# Fitting a small helical binder to a halobacterial output domain

How does a protein grip a surface where greasy side chains, acidic groups and exposed backbone lie side by side? Covering the hydrocarbon is favorable, but every polar group stripped of water needs a new partner. That was the problem posed to a 94-residue minibinder by the halobacterial output domain-containing protein of Halodesulfurarchaeum formicicum.

The target sequence: MMDNEGLAYRVIEAVAQKSGKSPESLSPPLYDVIDPDALDALMAHSSEDVRVSFKYNGYNVQVSGDGTVSVTSSDAMEPDPTASE

The starting binder: SSFMSLEEVRRKIRDLLRELAEEGVSEEDKEFIEDAIEIVSDPDSELEEAKRALRGALRILKRMGKTEAYAWLQNLFVIFMGLIRRARRRRRRQ

Predicted complex (target, then binder):
């Protein structure tokens, strides 16, 4: 329960770490992409199977109801030639 | 590796708010910002009071067209809330 309430914070943390930037210098702010309070509220009451995905700062971000935050680069389209046709 | 502590986040918010207070804001806005600095710096401030102070500062930044500072404070606000909630949980458990 508590972990899901801090997911927006963990998104910023994870993206800052991946990018090597300070968290406050991530631009545009997370708020421009997804309301951080709404994300936390939604996930706090979601089952483990619920996932929310969005792009932020050139990364693919996925947040799961089990409290997992996944950040992968999307600087270019994934180099999988069979995907997304 | 080393993410910001709550005290480091408070310092960064204070520095941003002090810079804003120097930026030719109205006297009323300056007084609001100075109050916001005190509220954010006080570890005993109620969470809702801190949220209102920071949202008010965000409104001032937006009104002044300070796009980069606005983005910085938006992210610092999220980090601050996350760290405060962690600290409150620790106190609740004792």
């Amino acid at each position: 329960m508590m972990d899901n309430e801090g997911l927006a914070y963990r998104v910023i943390e994870a993206v800052a770490q991946k990018s090597g930037k300070s968290p406050e210098s991530l631009s545009p702010p997370l708020y421009d992409v997804i309301d951080p309070d709404a994300l936390d509220a939604l996930m706090a009451h979601s089952s483990e199977d619920v996932r929310v995905s969005f792009k932020y700062n050139g990364y693919n971000v996925q947040v799961s109801g089990d409290g997992t935050v996944s950040v992968t680069s999307s600087d270019a389209m994934e180099p999988d030639p069979t995907a997304s046709e | 590796s080393s993410f910001m502590s709550l005290e480091e986040v408070r310092r960064k918010i204070r520095d941003l708010l002090r810079e804003l207070a120097e930026e030719g804001v109205s006297e009323e806005d300056k007084e609001f910002i100075e109050d916001a600095i005190e509220i954010v710096s006080d570890p005993d401030s109620e969470l809702e009071e801190a949220k209102r102070a920071l949202r008010g500062a965000l409104r001032i930044l937006k009104r002044m067209g300070k796009t980069e500072a606005y983005a910085w404070l938006q992210n610092l606000f999220v980090i601050f809330m996350g760290l405060i909630r962690r600290a409150r949980r620790r106190r609740r458990r004792q």

Every structure and binding outcome here came from computation rather than experiment. Each mutant was made from the running best, initially the starting binder, and only improvements were carried forward. Mutated positions always belong to the binder.

## The rim of the interface

With K to V at position 12, predicted engagement of the target waned. This lysine, in helix 1, had rested against the target's E24 and formed a salt bridge with it. Valine, short and uncharged, made no lasting contact, so the lost charge pair probably explained the decline.

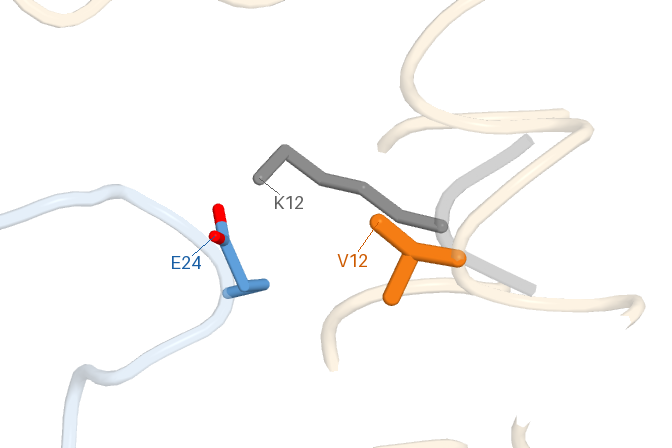
K to V at position 12 beside target E24, with the old side chain gray, the new one orange and target residues blue. Each close-up shows one of several predicted models, with close polar atoms joined by dashes; the text counts only contacts that most of the models share.

According to the prediction, the mutant with F to L at position 3 bound about as well as the running best. In the binder's opening loop, phenylalanine had lain against target Y9, E13 and P23. Leucine only grazed Y9 and E13, which suggested that the ring's packing was worth little.

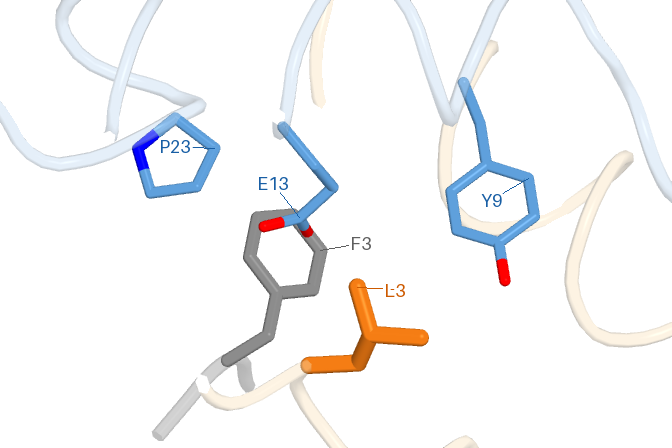
F to L at position 3, with target Y9, E13 and P23.

Next came R to I at position 89, and the computed outcome was essentially no change. This helix 4 arginine had leaned on target M2, whereas isoleucine just brushed N4. Neither contact seemed to matter much.

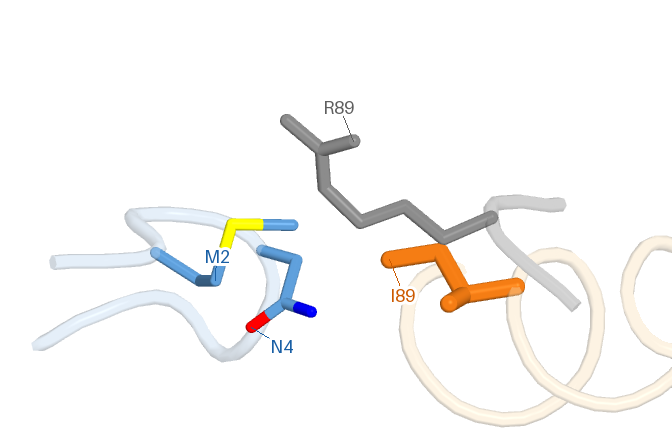
R to I at position 89, with target M2 and N4.

## Helix 4 and the opening loop

The mutant combining N to Y at position 75 with V to I at position 78 was a far worse binder in the model. Both positions sat mid-interface on helix 4. N75 had touched target I12 and P29 while hydrogen bonding to Y56 and the backbone of P23, L26 and L30. V78 had nestled among target A8, Y9, I12 and P36. With both enlarged, the binder could not be placed reliably, and this pair alone could not show which mutation was responsible.

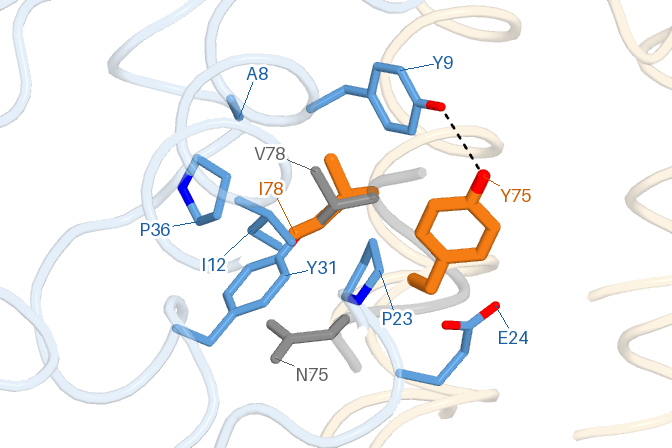
N to Y at position 75 and V to I at position 78, with target A8, Y9, I12, P23, E24, Y31 and P36.

The mutant with F to M at position 3 behaved, in the calculation, much like the running best. Methionine kept the contact with target E13 and gave up Y9 and P23, again at no evident cost.

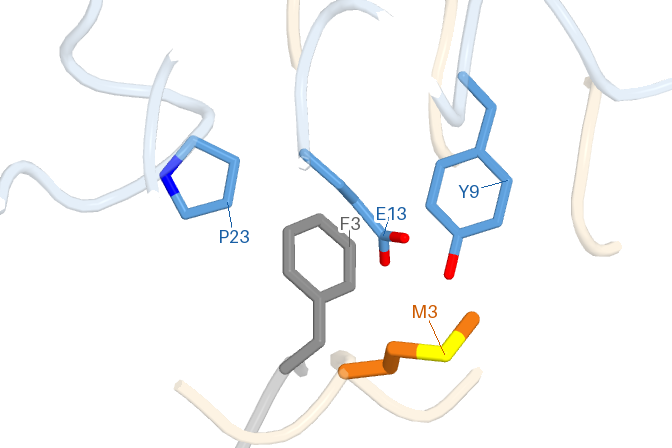
F to M at position 3, with target Y9, E13 and P23.

After R to A at position 89, modelled engagement persisted almost unchanged. Alanine lost the contact with target M2 and scarcely reached E5, so neither length nor charge appeared necessary here.

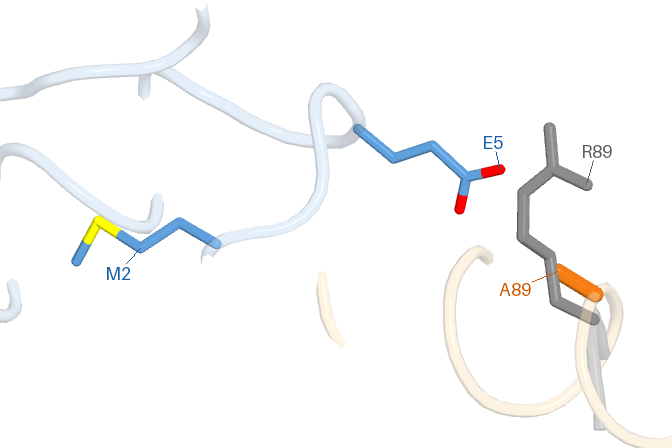
R to A at position 89, with target M2 and E5.

With N to Y at position 75 alone, the binder was predicted to bind far worse than the running best. No credible bound arrangement remained, so this mutation sufficed for a collapse without any change at position 78. The ring was probably too large for the space where asparagine had met the target's backbone.

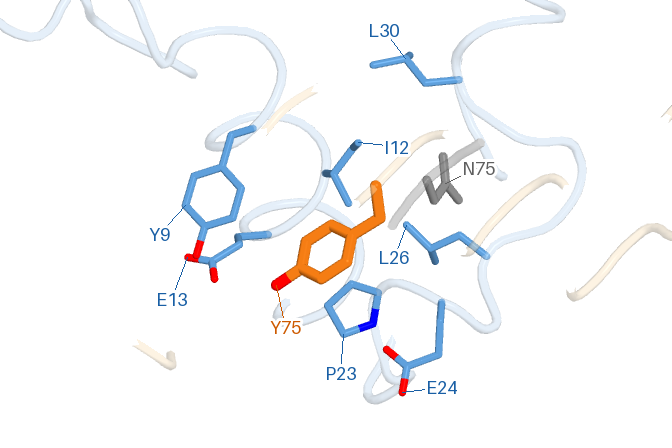
N to Y at position 75, with target Y9, I12, E13, P23, E24, L26 and L30.

The next mutation was N to L at position 75, and the outcome was a steep decline in predicted binding. Again the binder found no dependable placement. Leucine is close to asparagine in size, but its side chain cannot hydrogen bond. Bulk was therefore unlikely to be the whole story: the target's backbone and Y56 apparently needed a polar partner.

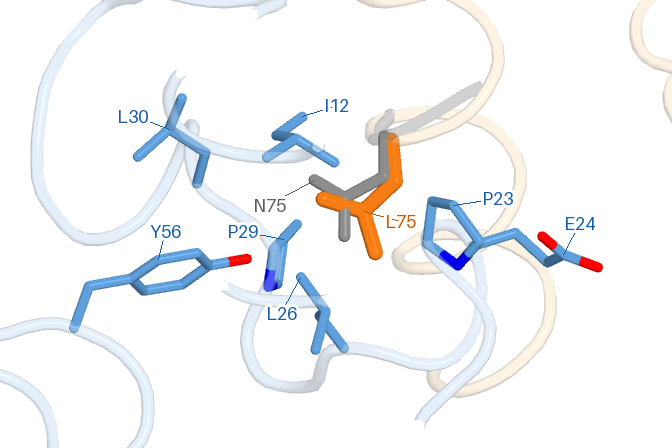
N to L at position 75, overlaid on the earlier design's pose, with target I12, P23, E24, L26, P29, L30 and Y56.

The mutant with R to Y at position 89 was about as good a predicted binder as the running best. Tyrosine left target M2 and skimmed N4 and E5, while the binder's R85 settled against E5. Even an aromatic ring made little difference here.

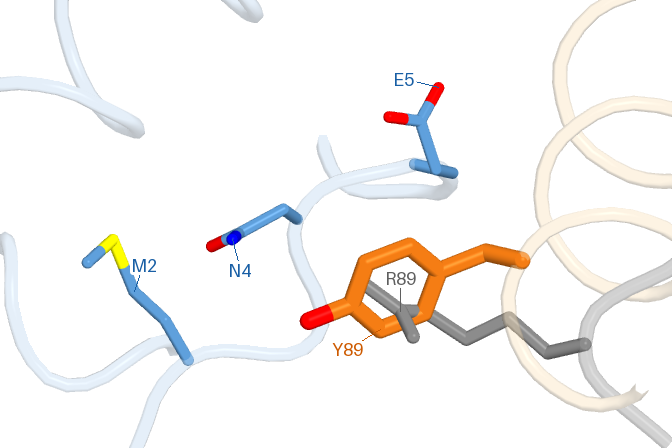
R to Y at position 89, with target M2, N4 and E5.

Carrying W to N at position 72 and V to F at position 78, the next mutant behaved in the model as a severely compromised binder. W72 had covered target E24, and V78 had occupied the hydrophobic patch around target I12. Afterwards no trustworthy complex emerged. Phenylalanine may have overfilled that patch, but neither mutation was tested alone.

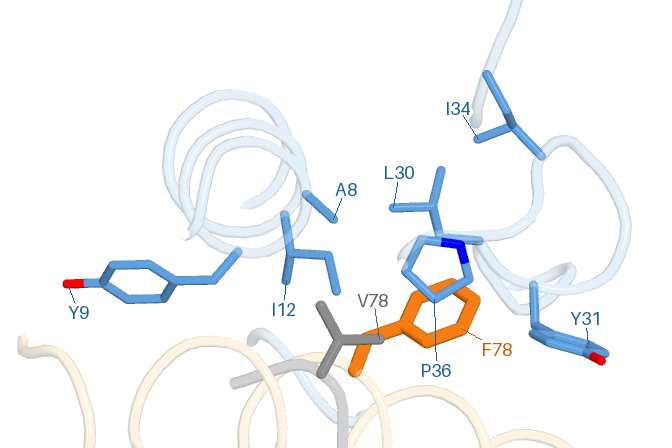
V to F at position 78, with target A8, Y9, I12, L30, Y31, I34 and P36.

## Around the target's I12 and E24

With I to V at position 79, predicted engagement intensified greatly, and this mutant became the running best. Isoleucine, on helix 4, had contacted target Y9, I12 and P23. Valine kept only I12, and the binder's N75 lost its hydrogen bond to the backbone of target L26. Those losses did not explain the gain. Perhaps trimming one carbon relieved crowding and let the helix sit more comfortably.

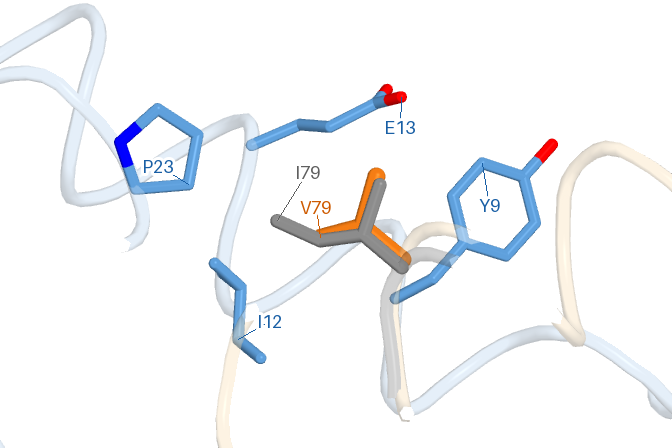
I to V at position 79, with target Y9, I12, E13 and P23.

According to the prediction, the mutant with N to E at position 75 bound far worse than the new running best. Glutamate still touched target I12 and P29 and hydrogen bonded to Y56 and the L30 backbone, but lost the bond to the P23 backbone. The binder shifted: its V9, Y70 and W72 found new contacts, while its F3 and M4 left target P23 and its K12 salt bridge broke. Asparagine can both donate and accept hydrogen bonds, whereas charged glutamate only accepts, so the missing donor was a likely cause.

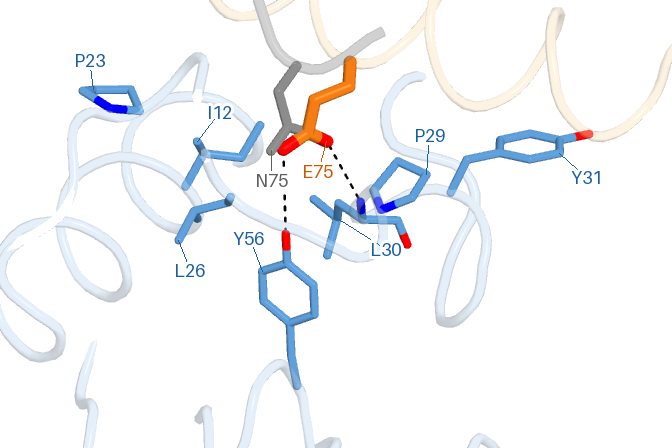
N to E at position 75, with target I12, P23, L26, P29, L30, Y31 and Y56.

Then came L to F at position 76, and the result was a large drop in computed binding. Both side chains lay against target E24, and the binder's N75 even regained its bond to the target's L26 backbone. The contacts offered no explanation, though a rigid ring may have fitted poorly beside the glutamate.

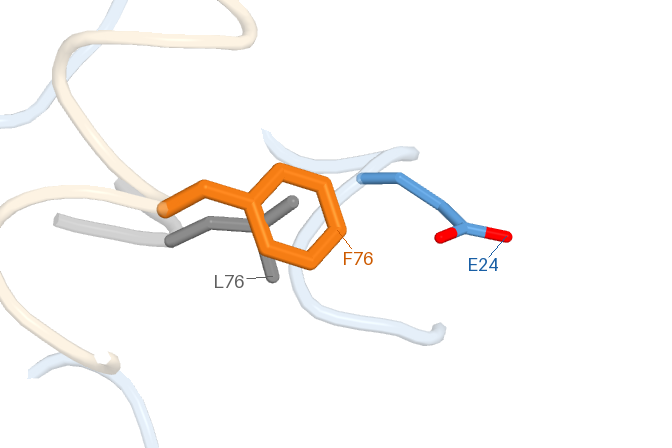
L to F at position 76, with target E24.

The mutant with V to A at position 79 and R to K at position 89 was a worse predicted binder than the running best. By now R89 formed a salt bridge with target D3, which lysine preserved. Alanine touched target Y9 instead of I12. Elsewhere the binder's F3 left target P23, its N75 regained the L26 bond, and its R86 paired with target E13. Given the earlier tolerance at position 89, I would suspect that alanine was too small, although the pair did not prove it.

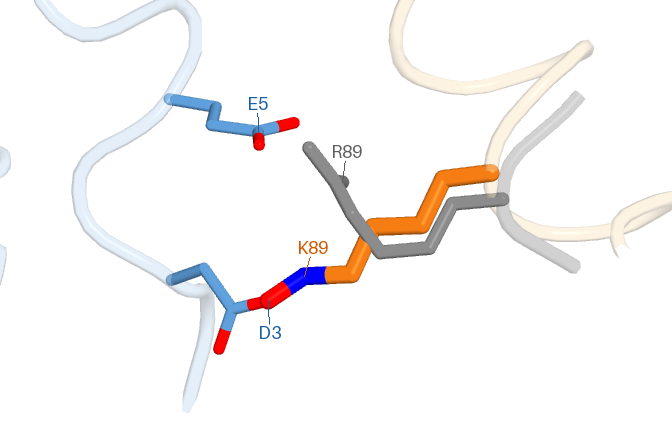
R to K at position 89, with target D3 and E5.

The mutant with K to N at position 12 behaved as a much weaker binder in the model. Asparagine lost both the packing and the salt bridge with target E24, and the binder's V79 came away from target I12. A polar replacement had thus failed as a hydrophobic one had, pointing to a need for lysine's reach and positive charge.

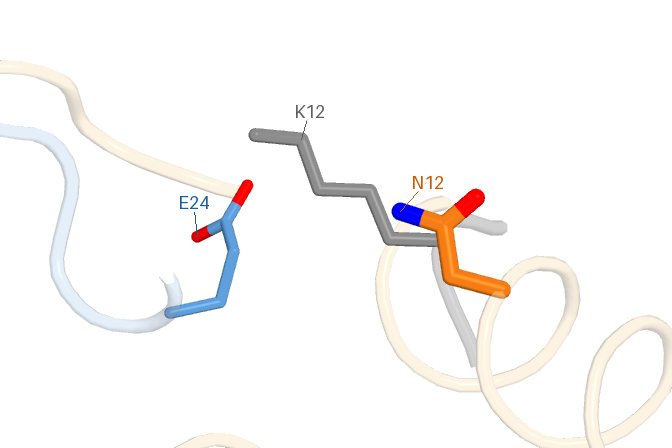
K to N at position 12, with target E24.

## Positions bordering the binding face

With E to V at position 49, modelled engagement intensified, and the mutation joined V79 in the running best. Neither side chain at this helix 3 position made steady contact with the target, although the binder's R85 gained a contact with target E5. The effect was presumably indirect. Removing a negative charge may have eased repulsion from this acidic target.

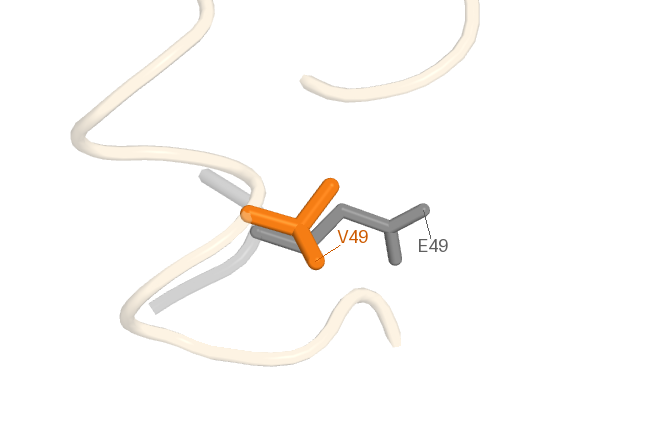
E to V at position 49, with no target residue near enough to draw.

The mutant with F to A at position 77 and G to A at position 82 was predicted to bind worse than the running best. Position 77 had no stable target contact before or after. G82 had lightly touched target E5 and Y9, and alanine now pressed on Y9. The binder's V79 moved from target I12 to Y9, and its K12 lost packing against E24, though its K51 gained a salt bridge with target D37. The added methyl might have nudged helix 4, or the missing ring might have loosened the binder itself.

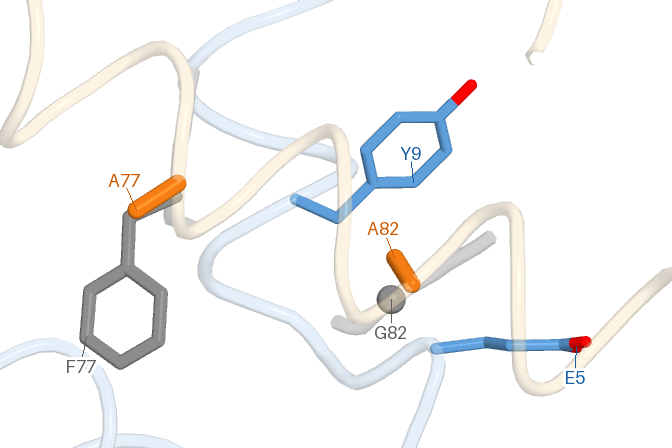
F to A at position 77 and G to A at position 82, with target E5 and Y9.

F to P at position 3 came together with W to Q at position 72, and the outcome was an improvement in predicted binding, so both were kept. F3 had by then lost steady contact with the target, and proline only brushed target E13. Glutamine lay against target E24, as tryptophan had. A smaller polar group may have suited that acidic neighbor, or proline may have stiffened the loop, but the credit could not be assigned.

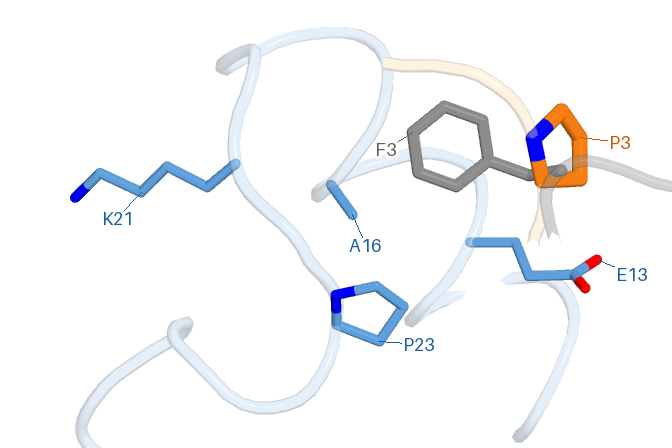
F to P at position 3, with target E13, A16, K21 and P23.

## The interface as a whole

That mutant was the overall best, predicted to bind far better than the start, with a confidently modelled interface. It carried F to P at position 3, E to V at position 49, W to Q at position 72 and I to V at position 79.

Its sequence: SSPMSLEEVRRKIRDLLRELAEEGVSEEDKEFIEDAIEIVSDPDSELEVAKRALRGALRILKRMGKTEAYAQLQNLFVVFMGLIRRARRRRRRQ

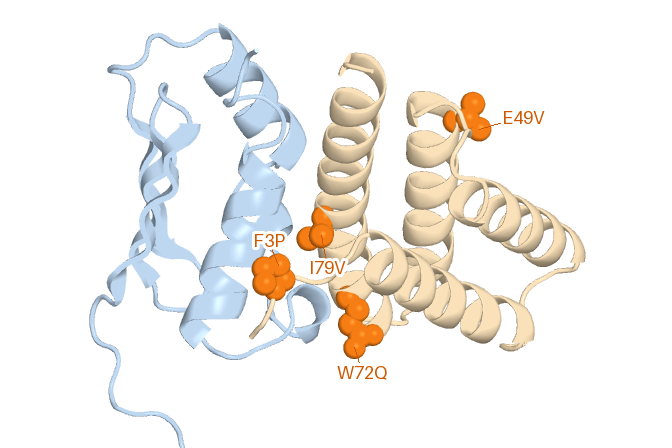
The final complex, with the target pale blue, the binder pale orange and the side chains that differ from the start as orange spheres.

So what did this target want? The predictions favored a binder whose helix 4 offered asparagine at position 75 to the target's backbone and Y56, with lysine at position 12 reaching to target E24. They favored modest hydrophobic side chains nearby: valine over isoleucine at position 79, and leucine over phenylalanine at position 76. Valine at position 78 filled the patch around target I12, although it was never changed alone.

The predictions also favored valine over glutamate at position 49, and proline at position 3 paired with glutamine at position 72. Positions 3 and 89 tolerated varied side chains. The things to avoid, by these predictions, were an aromatic, aliphatic or acidic replacement for N75, loss of the long positive side chain at position 12, and extra bulk along the central face of helix 4.